The target is the bacterial RNA-binding protein Hfq.

Target sequence: MSKVNIQDVFLNAVRKDKIPITIYTMNGVKIMGNVISFDTFTVMLNTNVGQQLIFKHAVSTIIPSKNVSLMIEDDPKVKPASDNGQESK

Starting minibinder: SREMSEEELEEILEKDPKTLDELMELLREKFGDDMDDVEIPPFSIKLNIGGREQTLFFSSPMTIKQLEKIFERIKKDAEEEQ

This is the structural model for those sequences.
Amino acid sequence: MSKVNIQDVFLNAVRKDKIPITIYTMNGVKIMGNVISFDTFTVMLNTNVGQQLIFKHAVSTIIPSKNVSLMIEDDPKVKPASDNGQESK
Amino acid sequence: SREMSEEELEEILEKDPKTLDELMELLREKFGDDMDDVEIPPFSIKLNIGGREQTLFFSSPMTIKQLEKIFERIKKDAEEEQ
């Protein structure tokens, strides 16, 4: 049974569209930046004081600086990473 | 402690709260004295914060009391931006 991981959908959207985000940690620390990458357990942010690795379980709240379109698609319109790489060529 | 069911969360979200205070009021009405014992699963919601509509993604399970503390910090930060 597949479950859509809404956190990953959200993180991928803000990464792709280069939308700055604000993260609040479980203990109330505010961190602002852009998502560089993420995996199952972590998010790497680029912030004005440098790159920061944050464990997903330490994140309470994520707030994008702009409205984010959350496209949870059941069809294969979402392209592989190679399509995302075409822009950098 | 216990986890809030998806049905309980849906009931709260159906009331379409527009601010952090409205959301907290609904949670207090429904859960009352159990706020330290009930955990909210991850969810997203669109709220008006500091005069702007913003999407908040609550990405970890939290008790309602923990959520209240984060809300106070978010509200304080929004006031300082004004």

Every structure and every change in binding described here is predicted by computation, not measured.

Binder R73, in the third helix, rests against target Y24 and hydrogen-bonds to the backbone of target G28. Does R73Q raise, lower or preserve predicted binding relative to the starting design? It preserves it. Glutamine keeps the Y24 contact but loses the hydrogen bond, which therefore seems dispensable. The starting design remains the best so far.

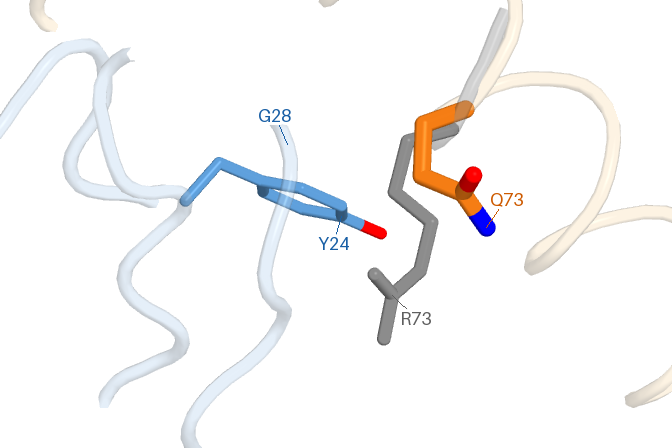
R73Q near target Y24 and G28, with the old side chain gray, the new one orange and target residues blue. Throughout, dashed lines are the polar contacts of just the one model drawn; a bond that most other predictions lack is treated as absent in the text.

On the binder's second strand, T55 only grazes the target, while F57 meets target I6, Q7 and I62 and pairs backbones with I62. In the third helix, binder Q66 brushes target M26. Does T55M/F57L/Q66K improve the fit? Yes, predicted binding improves, and all three mutations are carried forward. M55 reaches target F10, P64 and L70. L57 trades I6 for F10 and keeps the strand pairing, and K66 lies against M26, hydrogen-bonding to its backbone. Fuller nonpolar contact and the new bond may both help, but no single mutation can be credited.

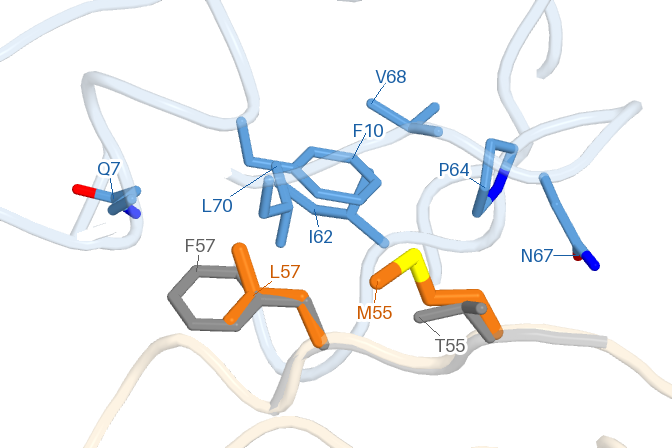
T55M and F57L with target Q7, F10, I62, P64 and L70.

Binder I74, in the third helix, touches target Y24 and I63. Compared with the best design so far, does I74V bind better? No, predicted binding is on a par. Valine reaches the same partners, so the missing carbon apparently matters little. I74 stays.

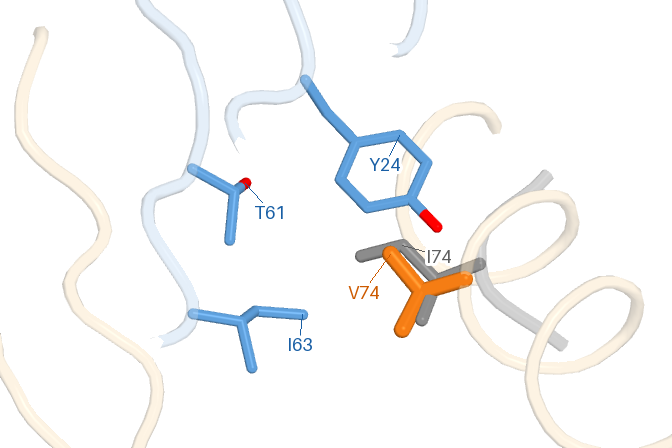
I74V with target Y24, T61 and I63.

A turn further along, binder D77 leans on target Y24 and hydrogen-bonds to it. If D77H were built, would it beat the best design so far? Probably not; it is predicted to fall short. Histidine keeps the Y24 interactions and adds contact with target K30, while binder R73 settles against target G28. The contacts do not explain the decline, though losing a negative charge near K30 might.

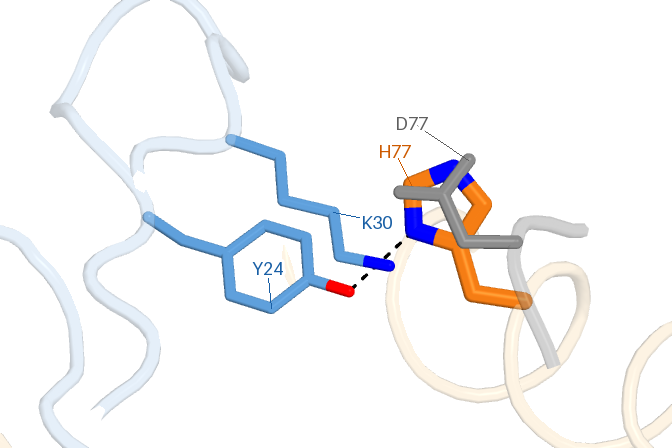
D77H with target Y24 and K30.

Binder M55 touches target F10, P64 and L70, and binder L57 touches target Q7, F10 and I62. In the following loop, binder S60 hydrogen-bonds to the backbone of target K56 and V59. Is it correct to say that M55Y/L57V/S60Q outperforms the best design so far? No, it is predicted to do far worse. Y55 loses P64, and V57 retains only F10 and the strand pairing. Q60 adds contact with target M26 and H57, including a bond to the H57 backbone. Poorer packing along the strand may outweigh those gains, but the blame cannot yet be divided.

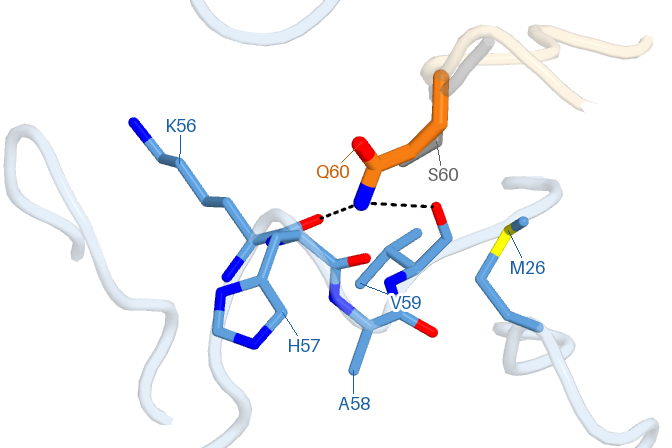
S60Q with target M26, K56, H57 and V59.

Is M55Y alone, replacing the methionine that touches target F10, P64 and L70, harmful or helpful? It is predicted to be harmful. Here tyrosine holds only P64, suggesting that a rigid ring follows this surface less well than a flexible chain. The decline is smaller than in the triple variant, so the other mutations probably added to that loss.

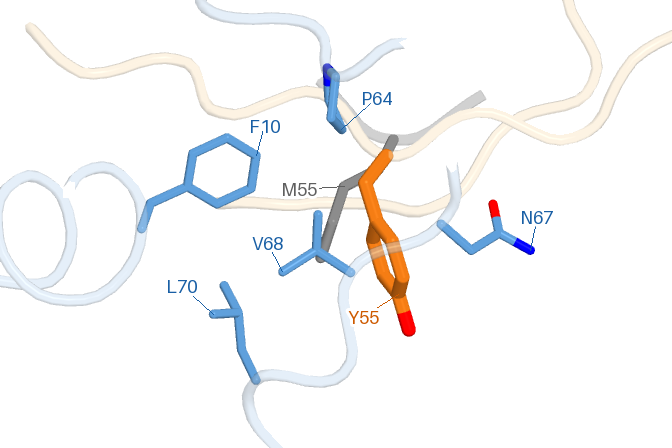
M55Y with target F10, P64 and L70.

Binder S44, on the first strand, scarcely reaches target I6. Does S44L raise, lower or preserve predicted binding? It raises it, and the mutation is kept. Leucine meets I6 and F10 on the target's helix, probably covering greasy surface that serine left open. Binder M55 also shifts, leaving F10 and gaining target N67.

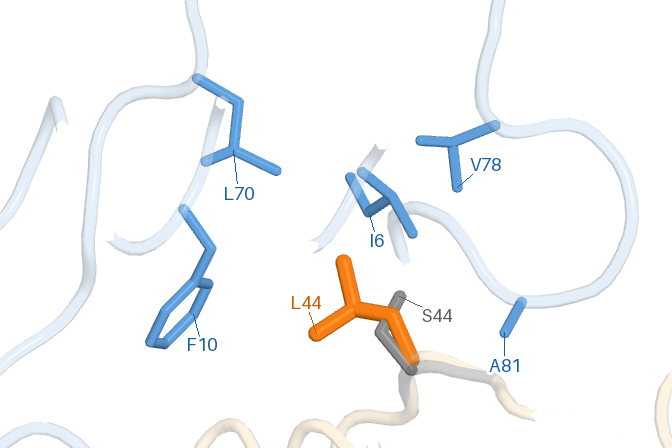
S44L with target I6, F10 and L70, the old binder overlaid on the new pose.

Binder M55 now lies along target P64, N67 and V68. Does M55F improve the fit? No, predicted binding worsens. Phenylalanine touches F10 and P64 but gives up N67 and V68. Since it lacks tyrosine's hydroxyl and still does worse than methionine, the ring itself is the likely problem.

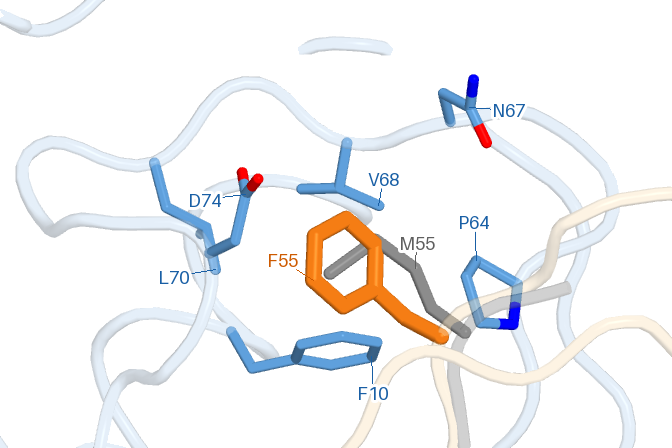
M55F with target F10, P64, N67 and V68.

Binder P61 sits in the loop after the second strand, just skimming target M26. Does P61A bind better than the best design so far? No, the prediction is about level. Alanine is equally peripheral, and the loop apparently manages without proline's stiffness. P61 stays.

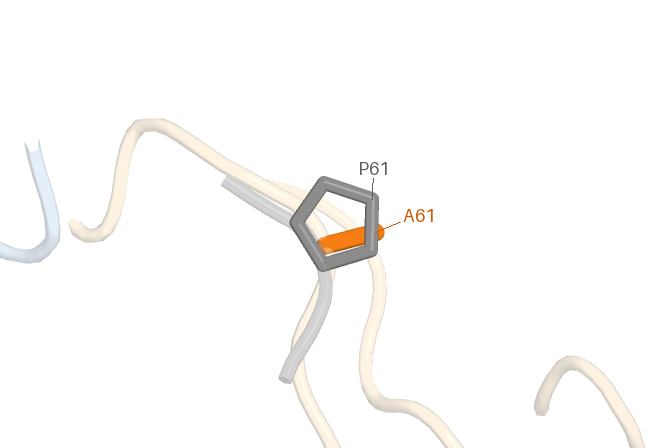
P61A, with no target residue close enough to be drawn.

Binder L57 nestles among target I6, Q7, F10 and I62. Would an L57I variant beat the best design so far? Probably not; its predicted binding is weaker. Isoleucine keeps the strand pairing, but its side chain meets only F10, and binder L44 loses its own F10 contact. Like valine earlier, isoleucine branches next to the backbone, a shape that seems to fill this site poorly.

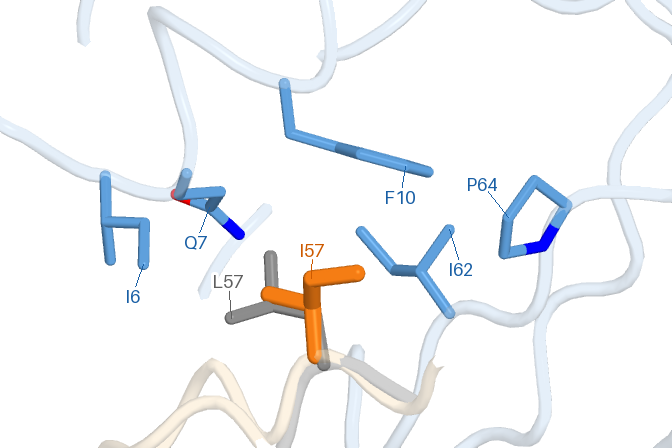
L57I with target I6, Q7, F10 and I62.

Binder S60 still hydrogen-bonds to the backbone of target K56 and V59. Is it correct to say that S60V outperforms the best design so far? Yes, by prediction it does, and it is carried forward. Valine gives up those bonds and sits against target M26 and H57. Compact nonpolar contact may be worth more here than bonds that water could also supply. Glutamine reached the same residues, but its own effect was never isolated.

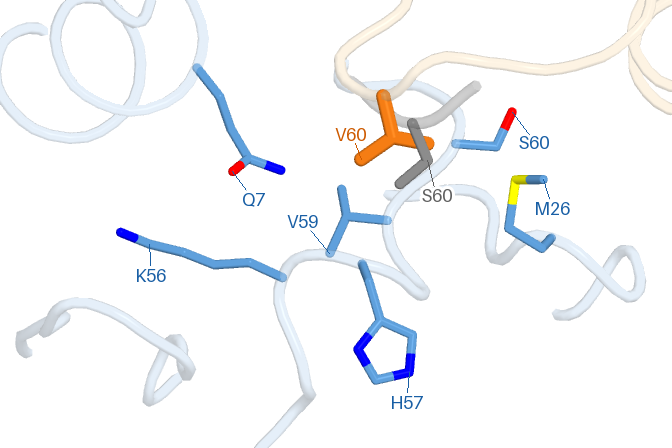
S60V with target M26, K56, H57 and V59.

Next door, binder S59 touches target Q7, hydrogen-bonds to it and to the backbone of target V59, and pairs backbones with target S60. Is S59H harmful or helpful? It is predicted to be very harmful. Histidine presses against Q7, K56 and V59 and bonds to the K56 backbone. However, the V59 bond disappears, Q7 now bonds to the binder's backbone, and binder L57 loses target I6. The ring probably crowds a space suited to serine.

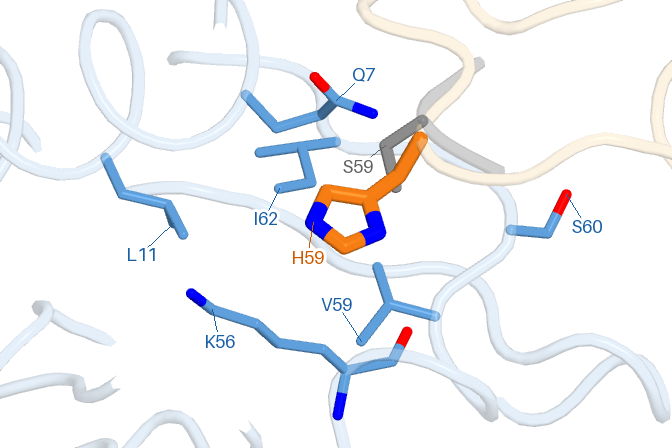
S59H with target Q7, K56, V59 and S60.

Binder L9, in the first helix, makes no lasting contact with the target. Does L9F raise, lower or preserve predicted binding? It preserves it, probably because phenylalanine stays clear of the interface too. L9 is retained.

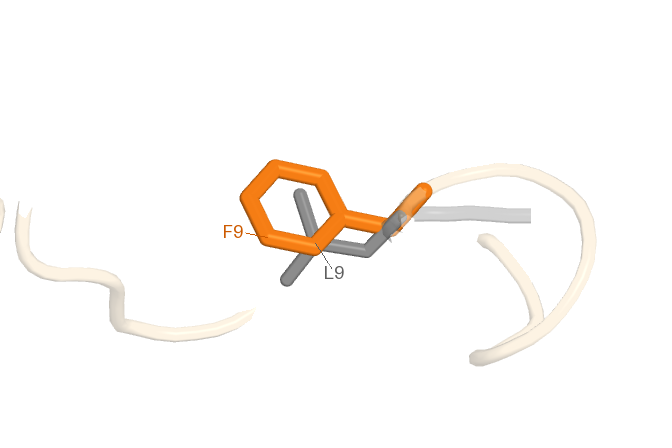
L9F, with no target residue near enough to show.

Near the end of the third helix, binder E81 forms a salt bridge with target K30. Does E81M improve the fit? No, predicted binding is essentially unchanged, and E81 stays. Methionine finds no steady partner, so the bridge seems to contribute little, as is common for charge pairs exposed to water.

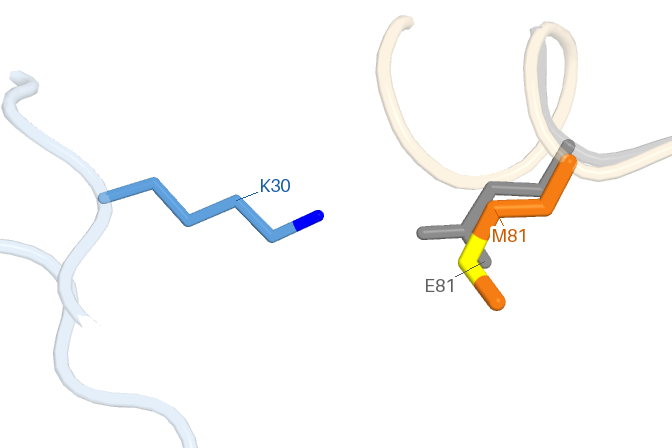
E81M with target K30.

Binder I74 still rests on target Y24 and I63. Does I74F bind better than the best design so far? No, predicted binding declines. Phenylalanine keeps both partners and adds target T61, while the backbone of binder S59 gains a bond to target Q7. These additions do not explain the loss, but since valine was tolerated, the ring may simply be too bulky.

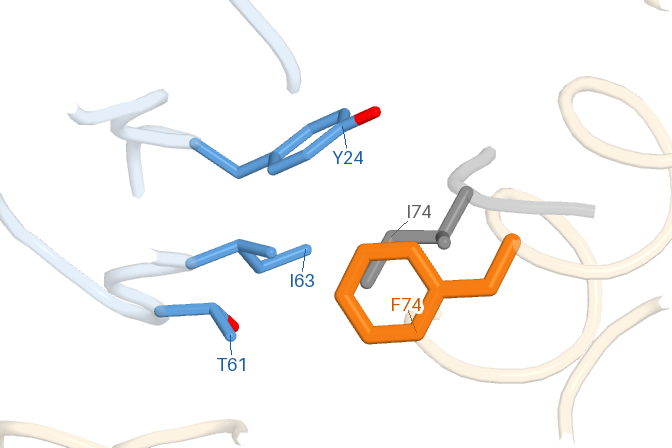
I74F with target Y24, T61 and I63.

Binder L57 currently contacts target I6, F10 and I62. If L57Y were built, would it beat the best design so far? Probably not; it is predicted to fall far short. Tyrosine keeps those contacts and the strand pairing, and it adds Q7, bonding to that residue's backbone. Phenylalanine occupied this position at the start, so the trouble may be the extra length and polarity of a hydroxyl in a largely nonpolar site.

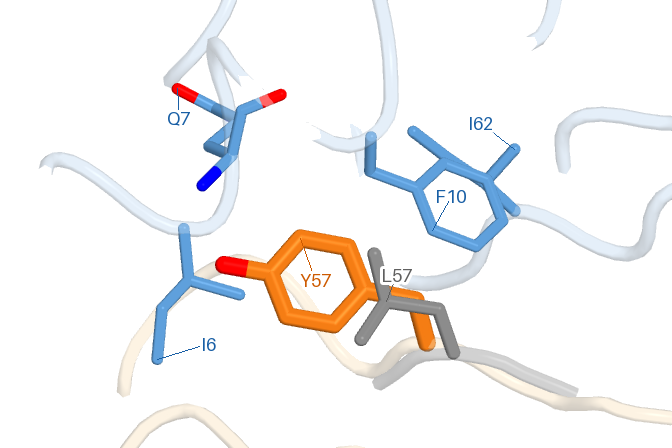
L57Y with target I6, Q7, F10 and I62.

Binder S59 retains its hydrogen bonds to target Q7, V59 and S60. Is it correct to say that S59N outperforms the best design so far? No, it is predicted to underperform, though less severely than histidine. Asparagine keeps the V59 and S60 bonds and adds one to the target K56 backbone, but Q7 again bonds to the binder's backbone instead of its side chain. Both replacements suggest that serine's small size and its own bond to Q7 matter more than added contacts.

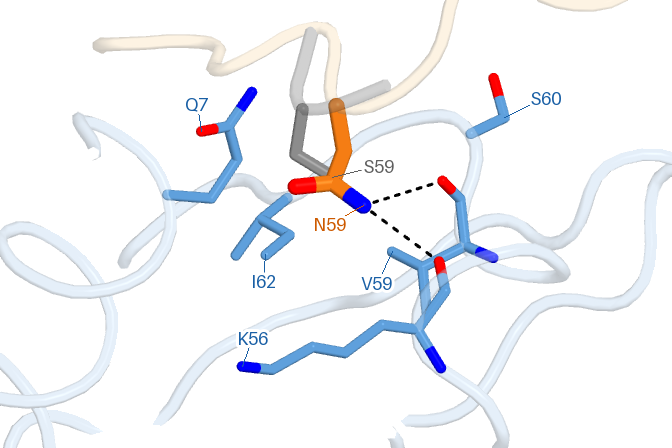
S59N with target Q7, K56, V59 and S60.

The best design overall carries S44L/T55M/F57L/S60V/Q66K. It is predicted to bind far better than the starting design, with a confidently modelled interface.

Final sequence: SREMSEEELEEILEKDPKTLDELMELLREKFGDDMDDVEIPPFLIKLNIGGREQMLLFSVPMTIKKLEKIFERIKKDAEEEQ

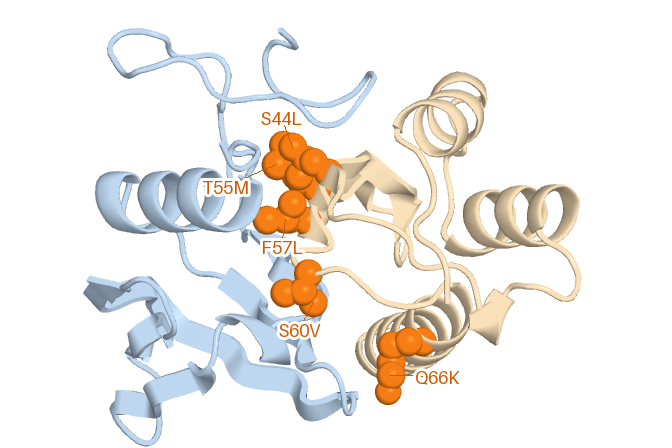
The final complex, with the target pale blue, the binder pale orange and side chains that differ from the start as orange spheres.

Against Hfq, the predictions favor a binder whose strand and adjoining loop pair backbones with target I62 and S60, with binder Q54, L56 and F58 covering target T61 and I63. Nonpolar side chains of the right shape do best around that strand: leucines at binder 44 and 57 for the target's I6 and F10 patch, and a flexible methionine at 55 for target P64 and its neighbors. In the binder's loop, they favor a small serine at 59 to bond with target Q7 and V59, and a compact valine at 60 against target M26 and H57.

Along the binder's third helix, the predictions favor isoleucine or valine at 74 and aspartate at 77, both facing target Y24. Binder K66 bonds to the target M26 backbone, though its separate value is unknown, while the polar links from binder R73 and E81 each look optional. The changes to avoid are rings at binder 55 and 74, tyrosine or branching next to the backbone at 57, larger side chains at 59 and histidine at 77. Several of these add contacts yet lower predicted binding, so fit appears to matter more than reach.